Changes to a nanobody designed against a Streptomyces SMI1-KNR4 cell-wall protein

The target was an SMI1-KNR4 cell-wall protein from an unclassified Streptomyces, or possibly one domain of it.

Target sequence: MLAAEARLGVRLPPAYRNFLLTSNGWTTIGRLDLLGAEEIGWFPDLDPGLLEAWESAGFPDVTGTLERSLLITNDDGGSGGHWLLDSGRVAEDGEWIAYEWWPGEGGDLEEHDNFGDLVARAVEASS

Starting nanobody, numbered sequentially rather than by an antibody scheme: QVQLVESGGGLVQPGRSLRLSCAASGYISSLGLMAWYRQAPGKQRELVASIILNGKTNYADSVKGRFTISRDNGKNTVYLQMNSLKPEDTAVYYCNVPGKDYWGQGTQVTVSS

The predicted pose of the binder on its target:
Amino acid sequence: MLAAEARLGVRLPPAYRNFLLTSNGWTTIGRLDLLGAEEIGWFPDLDPGLLEAWESAGFPDVTGTLERSLLITNDDGGSGGHWLLDSGRVAEDGEWIAYEWWPGEGGDLEEHDNFGDLVARAVEASS
Amino acid sequence: QVQLVESGGGLVQPGRSLRLSCAASGYISSLGLMAWYRQAPGKQRELVASIILNGKTNYADSVKGRFTISRDNGKNTVYLQMNSLKPEDTAVYYCNVPGKDYWGQGTQVTVSS
């Protein structure tokens, strides 16, 4: 068991769990850095200010997703990009729906089937 | 540093229309949110309408169907079209980014016969 799973109280989705066990982070994937296991957390814990701003503006579909998601990136350049794993939308194979979210570029959560699909898209876009 | 400047207010009769503008100086897109607020004398400032970069919107119940928020991302400008104005819409109107403290002087809207 990853120490992060005990800390977060959750079994991580399989592909992401294997990524952390193998690499524990990834500097500069697309325009973002993937955080190591000790740095990830629930979105409300890591960026409560951004959550409150979007709640006050009245976008419950976005904020509802943020409230149940892990934030697994930082955007080392300040561009405001986020990768999220949605603990409330779990497939039969144990994978969670993943999102890429750039509120400063469009505001919609871009949905991907899972972490693996999101990584594949990001690697393809950066080549 | 962001500065927001409201314009377009005035004195109008009930039932008429006004269009407010909010011009931003500096970069404001990091949160993807813009909003209009209003404050009537003796009342707290309240959210009127909000918009994200892709055009999705939210409105206070008191203005739904009468007010329309819009944005021109190329000009870094947000608008509030106010139709069917009522005396209870009288207030100073402000734009801001939700959660930020970029308050300007606002623009006065007075609806009176």

All structures and binding outcomes reported here were predicted, not measured.

The binder was first modified through Ile52Thr and Lys56Arg in CDR2, and its predicted affinity rose. The smaller Thr52 still lay against target Trp54 and Phe59 but no longer reached Gly107. Lys56 had formed a salt bridge with target Asp108, whereas Arg56 paired with Asp61 and rested on Phe59. Arginine may have suited this spot by serving both an acid and an aromatic ring, although neither change was tested alone. Binder Asn54 lost its backbone hydrogen bond with target Gly106. This mutant became the working design.

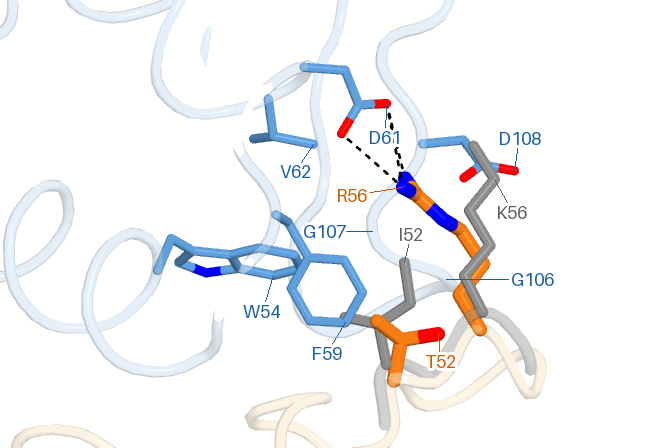
Ile52Thr and Lys56Arg near target Trp54, Phe59, Asp61 and Asp108, with old side chains in gray, new ones in orange and target residues in blue. Each close-up shows one of several predicted models, with close polar atoms joined by dashes; a bond that most other predictions lack is treated as absent in the text.

Relative to the working design, the mutant with Gly32Leu, Leu33Ile and Asn58Trp was predicted to bind far worse. It could not be placed reliably on the target and was discarded. In CDR1, Gly32 had skimmed target Pro103 and Gly104, and Leu33 had covered Trp54, Ala57 and Phe59. Binder Asn58 had hydrogen-bonded to the target's Ala57 backbone. Added bulk or altered branching could have disturbed any of these fits.

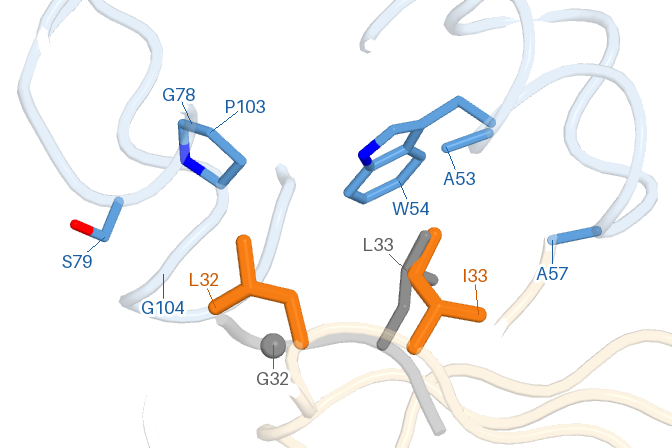
Leu33Ile and Gly32Leu near target Trp54, Ala57, Pro103 and Gly104.

Given Leu53Ile, Asn58Thr and Gly99Ala, the model expected diminished binding. Ile53 met target Gly106 instead of Glu105, and Ala99 in CDR3, like the glycine before it, made only glancing contact. Thr58 kept the hydrogen bond to target Ala57 and the contact with Phe59 but lost Gly58, perhaps for lack of reach. None of the changes was kept.

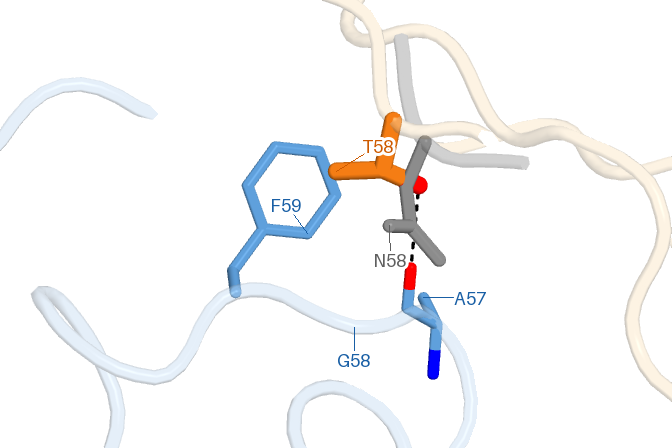
Asn58Thr beside target Ala57, Gly58 and Phe59.

In our computational screen, Leu53Gln, Thr57Ala and Gly99Thr were predicted to strengthen binding. Leu53 had contacted target Glu105, while Gln53 extended along Gly104, Glu105 and Gly106, an exposed loop that plausibly suited a polar side chain. Thr99 reached target Leu50 where glycine had only grazed Ala53, and binder position 57 remained peripheral. Binder Ser30 also gained a hydrogen bond to the target's Gly104 backbone. All three changes entered the working design.

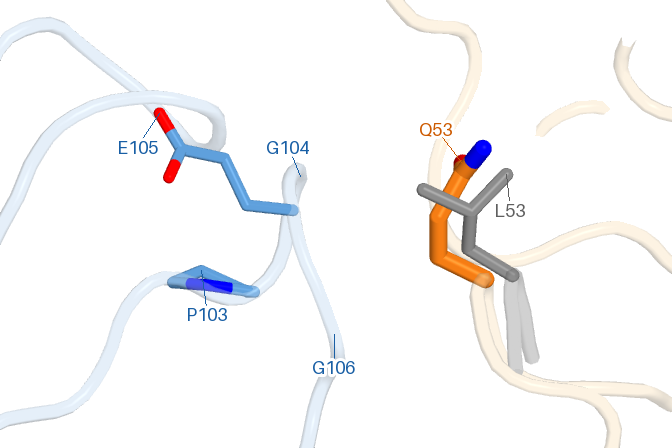
Leu53Gln beside target Pro103, Gly104, Glu105 and Gly106.

Our model estimated that Gly32Leu, Leu33Asp and Ser50Ile greatly diminished binding. No dependable complex emerged, and the mutant was dropped. Aspartate put a charge where Leu33 had met the target's nonpolar Trp54, Ala57 and Phe59, and isoleucine removed the Ser50 hydroxyl available to bond with the target's Ala57 backbone. Either could have been costly, as could the bulk at position 32.

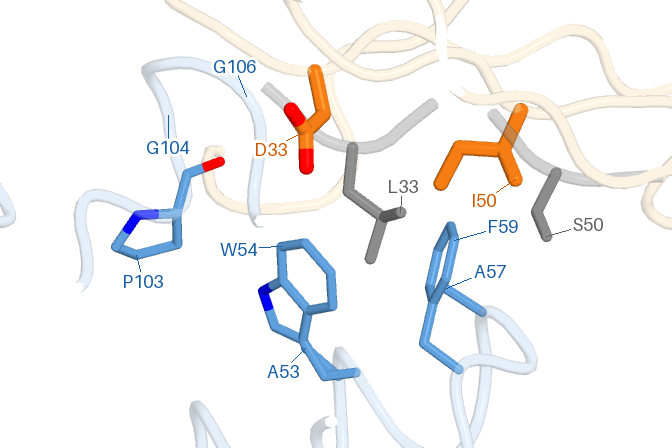
Leu33Asp and Ser50Ile near target Ala53, Trp54, Ala57 and Phe59.

For Ser30Pro, Gly32Phe and Ala57Leu, the prediction was a large impairment. Proline gave up the Ser30 hydrogen bond to target Gly104, and Leu57 stayed peripheral. Phe32 pressed against target Pro103 and Gly104, while binder Gln53 lost Gly104, suggesting that the ring crowded this loop. New hydrogen bonds from binder Tyr37 and Asn58 to the target backbone did not compensate, and the changes were rejected.

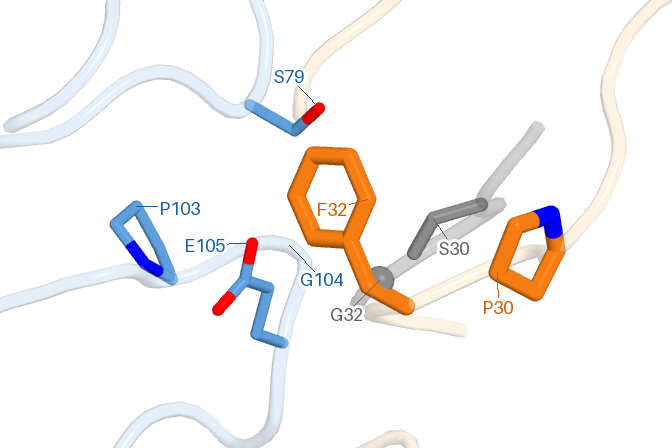
Gly32Phe and Ser30Pro near target Pro103, Gly104 and Glu105.

When the binder was modified through Thr52Leu, Asn54Gly and Arg56Leu, its predicted affinity fell sharply. In the working design, Asn54 had regained its backbone bond with target Gly106, and it also hydrogen-bonded to Asp108. The mutant lacked both this amide and the arginine that paired with target Asp61, and it enlarged the residue facing Trp54 and Phe59. Its position on the target was unresolved, and it was set aside.

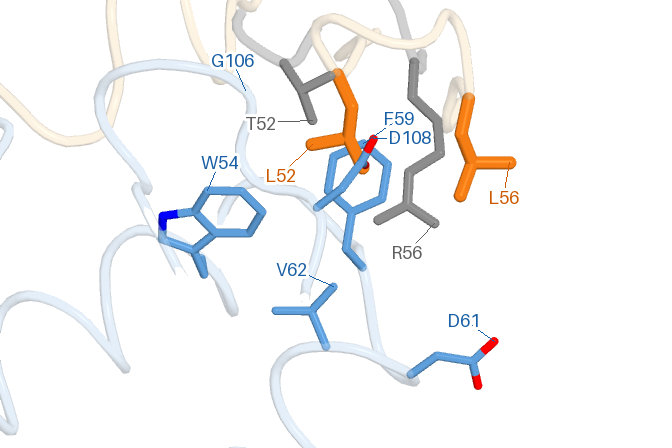
Thr52Leu and Arg56Leu near target Trp54, Phe59, Asp61 and Asp108.

Compared with the working design, Arg56His was expected to bind worse. Histidine hydrogen-bonded to target Asp108 but lost both the Asp61 salt bridge and the Phe59 contact. This single change suggested that the length and positive charge of arginine mattered, and Arg56 was retained.

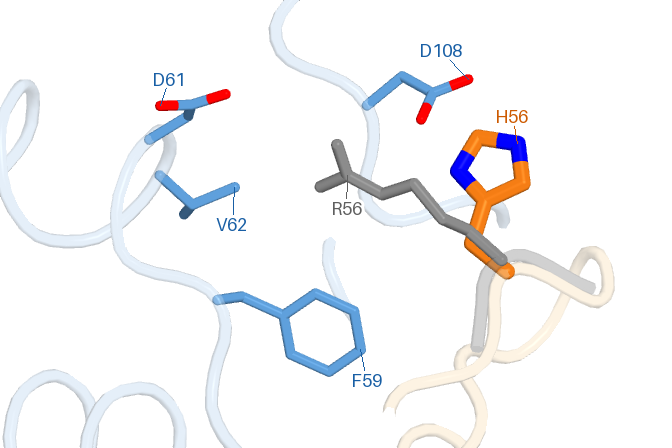
Arg56His near target Phe59, Asp61 and Asp108.

With Asn54Gly, Arg56Leu and Thr99Gly, the model expected greatly diminished binding. Gly54 made none of asparagine's hydrogen bonds to target Gly106 and Asp108. Leu56 still touched target Phe59 but could not form a salt bridge, and Gly99 lost target Leu50. Binder Ser30 and Gln53 also disengaged from target Gly104. The weakened hold on this loop offered a likely explanation, and the mutant was not kept.

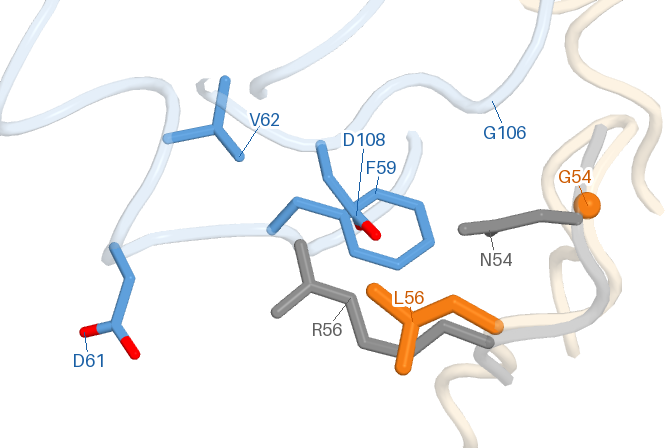
Arg56Leu and Asn54Gly near target Phe59, Asp61, Gly106 and Asp108.

The screen predicted that Gln53Arg and Pro98Ile would weaken binding. Ile98 added target Ala57 to proline's contact with Ala53, and binder Arg56 gained a salt bridge with target Asp108. Arg53 formed a backbone bond with target Gly106 but lost Gly104, and no salt bridge to Glu105 appeared. Binder Ser30 lost its bond to target Gly104, and Asn54 lost part of its hold on Gly106. These losses apparently outweighed the gains, and both changes were dropped.

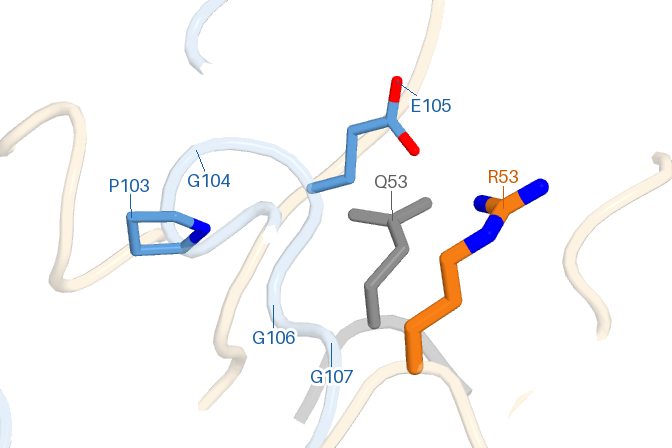
Gln53Arg beside target Gly104, Glu105, Gly106 and Gly107.

The model estimated that Asn54Tyr greatly diminished binding. Tyrosine rested on target Gly107 without any of the hydrogen bonds to Gly106 and Asp108, and binder Gln53 lost target Gly104. The ring was probably too large to sit where the compact amide had bonded to the loop. Asn54 was retained.

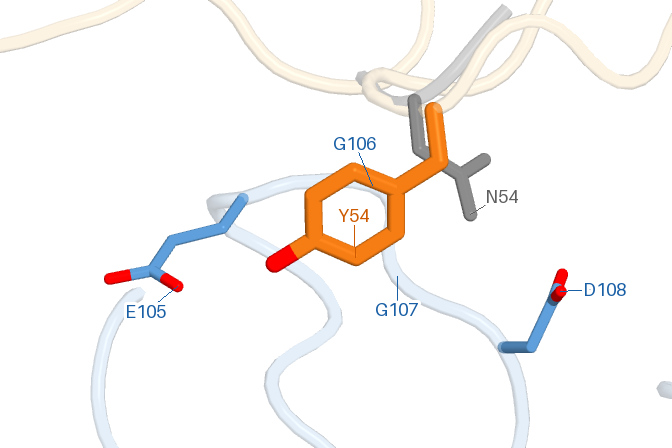
Asn54Tyr beside target Gly106, Gly107 and Asp108.

Ser50Trp with Arg56Tyr was computed to be a severe impairment. No reliable binding mode was found, and neither change was adopted. Tryptophan probably had too little room where serine had bonded closely to target Ala57, and tyrosine lacked the charge to pair with target Asp61.

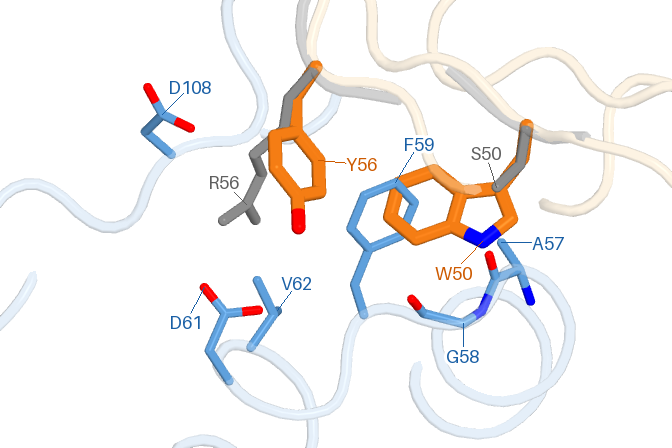
Arg56Tyr and Ser50Trp near target Ala57, Phe59 and Asp61, with the mutant overlaid on the working design's pose.

The binder was next modified through Asn58Leu and Pro98Ile, and its predicted affinity fell steeply. This mutant also lacked a trustworthy placement and was discarded. Leucine's side chain could not replace asparagine's hydrogen bond to target Ala57. Because Ile98 had earlier been accommodated against target Ala53 and Ala57, Leu58 seemed the likelier cause, though it was not isolated.

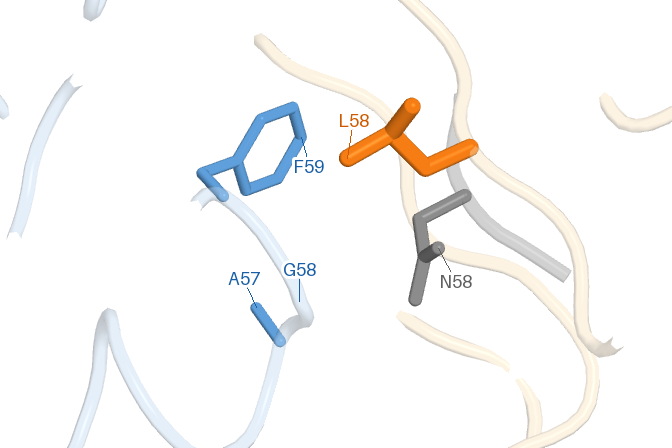
Asn58Leu beside target Ala57, Gly58 and Phe59.

Relative to the working design, Leu31Ser was predicted to bind better. Leu31 in CDR1 had by then no stable contact with the target, whereas Ser31 hydrogen-bonded through its backbone to target Trp54. Binder Leu33 gained target Ala53, and Thr99 gained Glu52 and Ala53, although Ser30 lost its bond to Gly104. The smaller residue may have let the binder settle closer to the target helix. The change joined the working design.

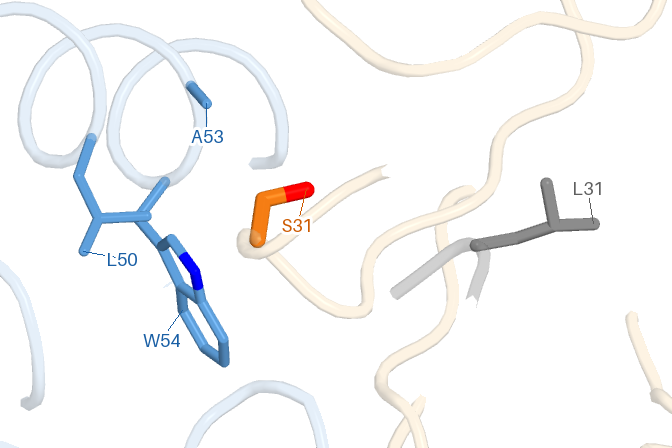
Leu31Ser near target Leu50, Ala53 and Trp54, with the previous binder overlaid on the new pose.

Given Asn58Gly, the model expected poorer binding. Glycine lost the hydrogen bond to target Ala57 and the contact with Gly58, and it only brushed Phe59. This indicated that the asparagine side chain contributed at this turn of the target, and it was kept.

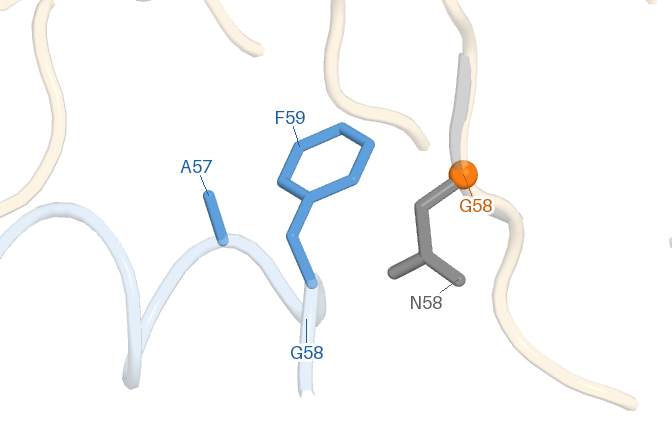
Asn58Gly beside target Ala57, Gly58 and Phe59.

In the screen, Leu33Ser, Asn54Lys and Arg56Trp were predicted to weaken binding greatly. The mutant had no credible placement and was rejected. It removed the leucine covering target Trp54 and Phe59, the amide bonded to Gly106 and Asp108, and the charge paired with Asp61. Their separate costs could not be distinguished.

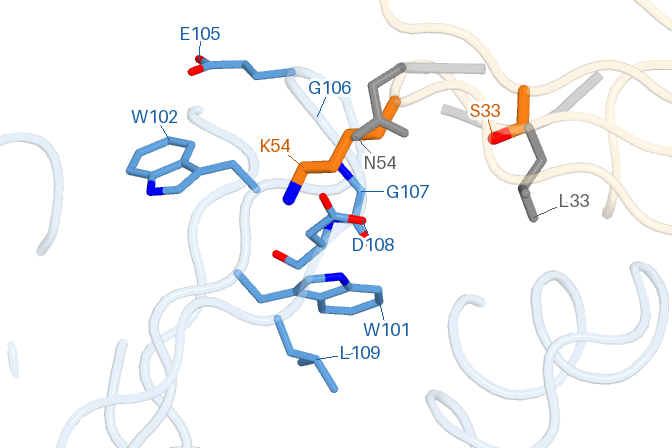
Leu33Ser and Asn54Lys, with target Glu105, Gly106, Gly107 and Asp108 drawn and the mutant overlaid on the working design's pose.

Our model estimated that Ser50Met, Asn58Val and Pro98Phe sharply diminished binding. The binder moved to another surface, where Met50 met target Val119, Val58 met Val123, and Phe98 lay among Phe19, Phe115, Gly116 and Val119. Losing both polar side chains that had bonded to target Ala57 may have undermined the original pose. The changes were not kept.

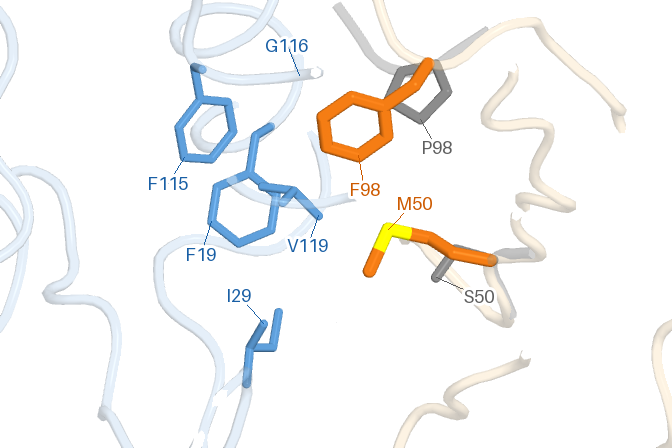
Pro98Phe and Ser50Met near target Phe19, Phe115 and Val119, with the previous binder overlaid on the new pose.

For Ser31Arg, Leu33Ile and Ala57Met, the computed outcome was a large impairment. Arg31 kept the backbone bond to target Trp54, touched Leu50 and formed a salt bridge with Asp47, while Met57 remained peripheral. Ile33 lost target Ala53, binder Thr99 lost Glu52, and binder Gln53 and Asn54 loosened their hold on Gly106. The new salt bridge and a backbone bond from binder Ser30 to target Gly104 apparently could not offset this poorer fit, and the mutant was dropped.

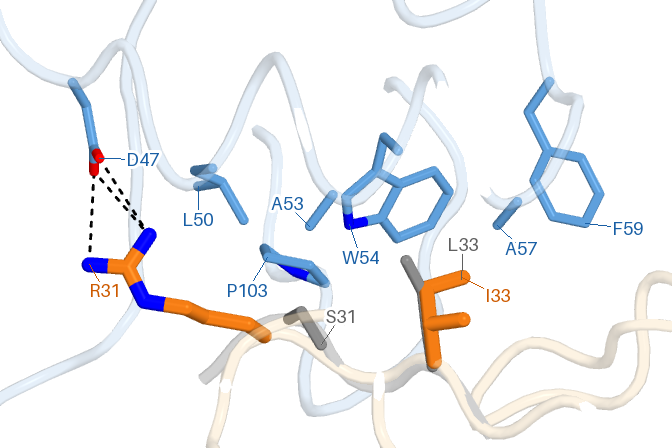
Leu33Ile and Ser31Arg near target Asp47, Leu50, Ala53 and Trp54.

When the binder was modified through Ser31Tyr and Gly32Tyr, its predicted affinity fell far. Tyr31 lost the bond to target Trp54 and found no lasting partner. Tyr32 reached target Leu50, Pro103 and Gly104, but binder Asn54 lost its backbone bond with Gly106 and Thr99 lost Glu52. The rings may have pushed the binder out of position, and neither was adopted.

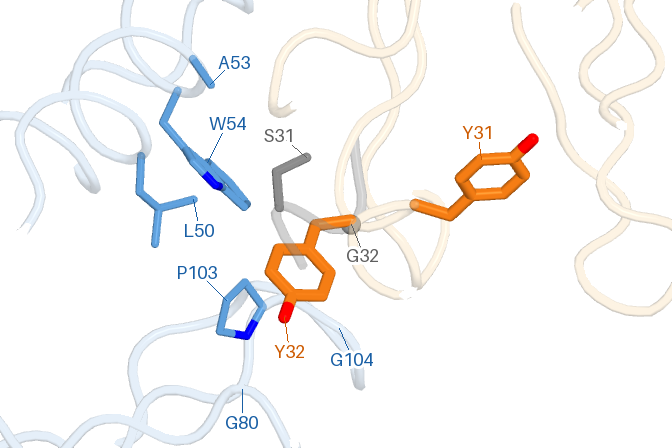
Gly32Tyr and Ser31Tyr near target Leu50, Trp54, Pro103 and Gly104.

The best design overall carried Leu31Ser, Ile52Thr, Leu53Gln, Lys56Arg, Thr57Ala and Gly99Thr. It was predicted to bind far better than the starting nanobody, and its interface was modelled with confidence.

Final sequence: QVQLVESGGGLVQPGRSLRLSCAASGYISSSGLMAWYRQAPGKQRELVASITQNGRANYADSVKGRFTISRDNGKNTVYLQMNSLKPEDTAVYYCNVPTKDYWGQGTQVTVSS

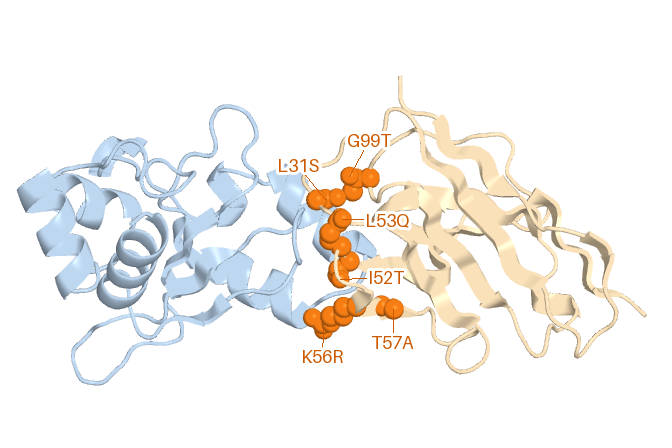
The final complex, with the target in pale blue, the binder in pale orange and side chains that differ from the start as orange spheres.

The predictions favored a binder that covered the target's Ala53, Trp54, Ala57 and Phe59 with modestly sized side chains. Binder Leu33 spanned this patch, supported by Thr52, Pro98 and framework Leu47, while Thr99 reached target Glu52 and Ala53. Around it, the favored residues were small or compact and polar: Ser31, whose backbone bonded to target Trp54, and Ser50 and Asn58, which bonded to the Ala57 backbone. The target loop from Gly104 to Asp108 was best served by the amides of binder Gln53 and Asn54, and target Asp61 and Phe59 by the long, positively charged Arg56. Single changes supported the choices at binder positions 31, 54, 56 and 58, while the others rested on combined changes.

The predictions disfavored bulk at binder positions 31, 32 and 50, replacement of Leu33, and loss of the polar side chains at 54, 56 and 58. Every mutant that enlarged Gly32 was predicted to bind far worse, although each carried other changes. Added contacts, even salt bridges, brought no predicted gain when the hold on the target's Gly104 to Gly106 loop loosened with them.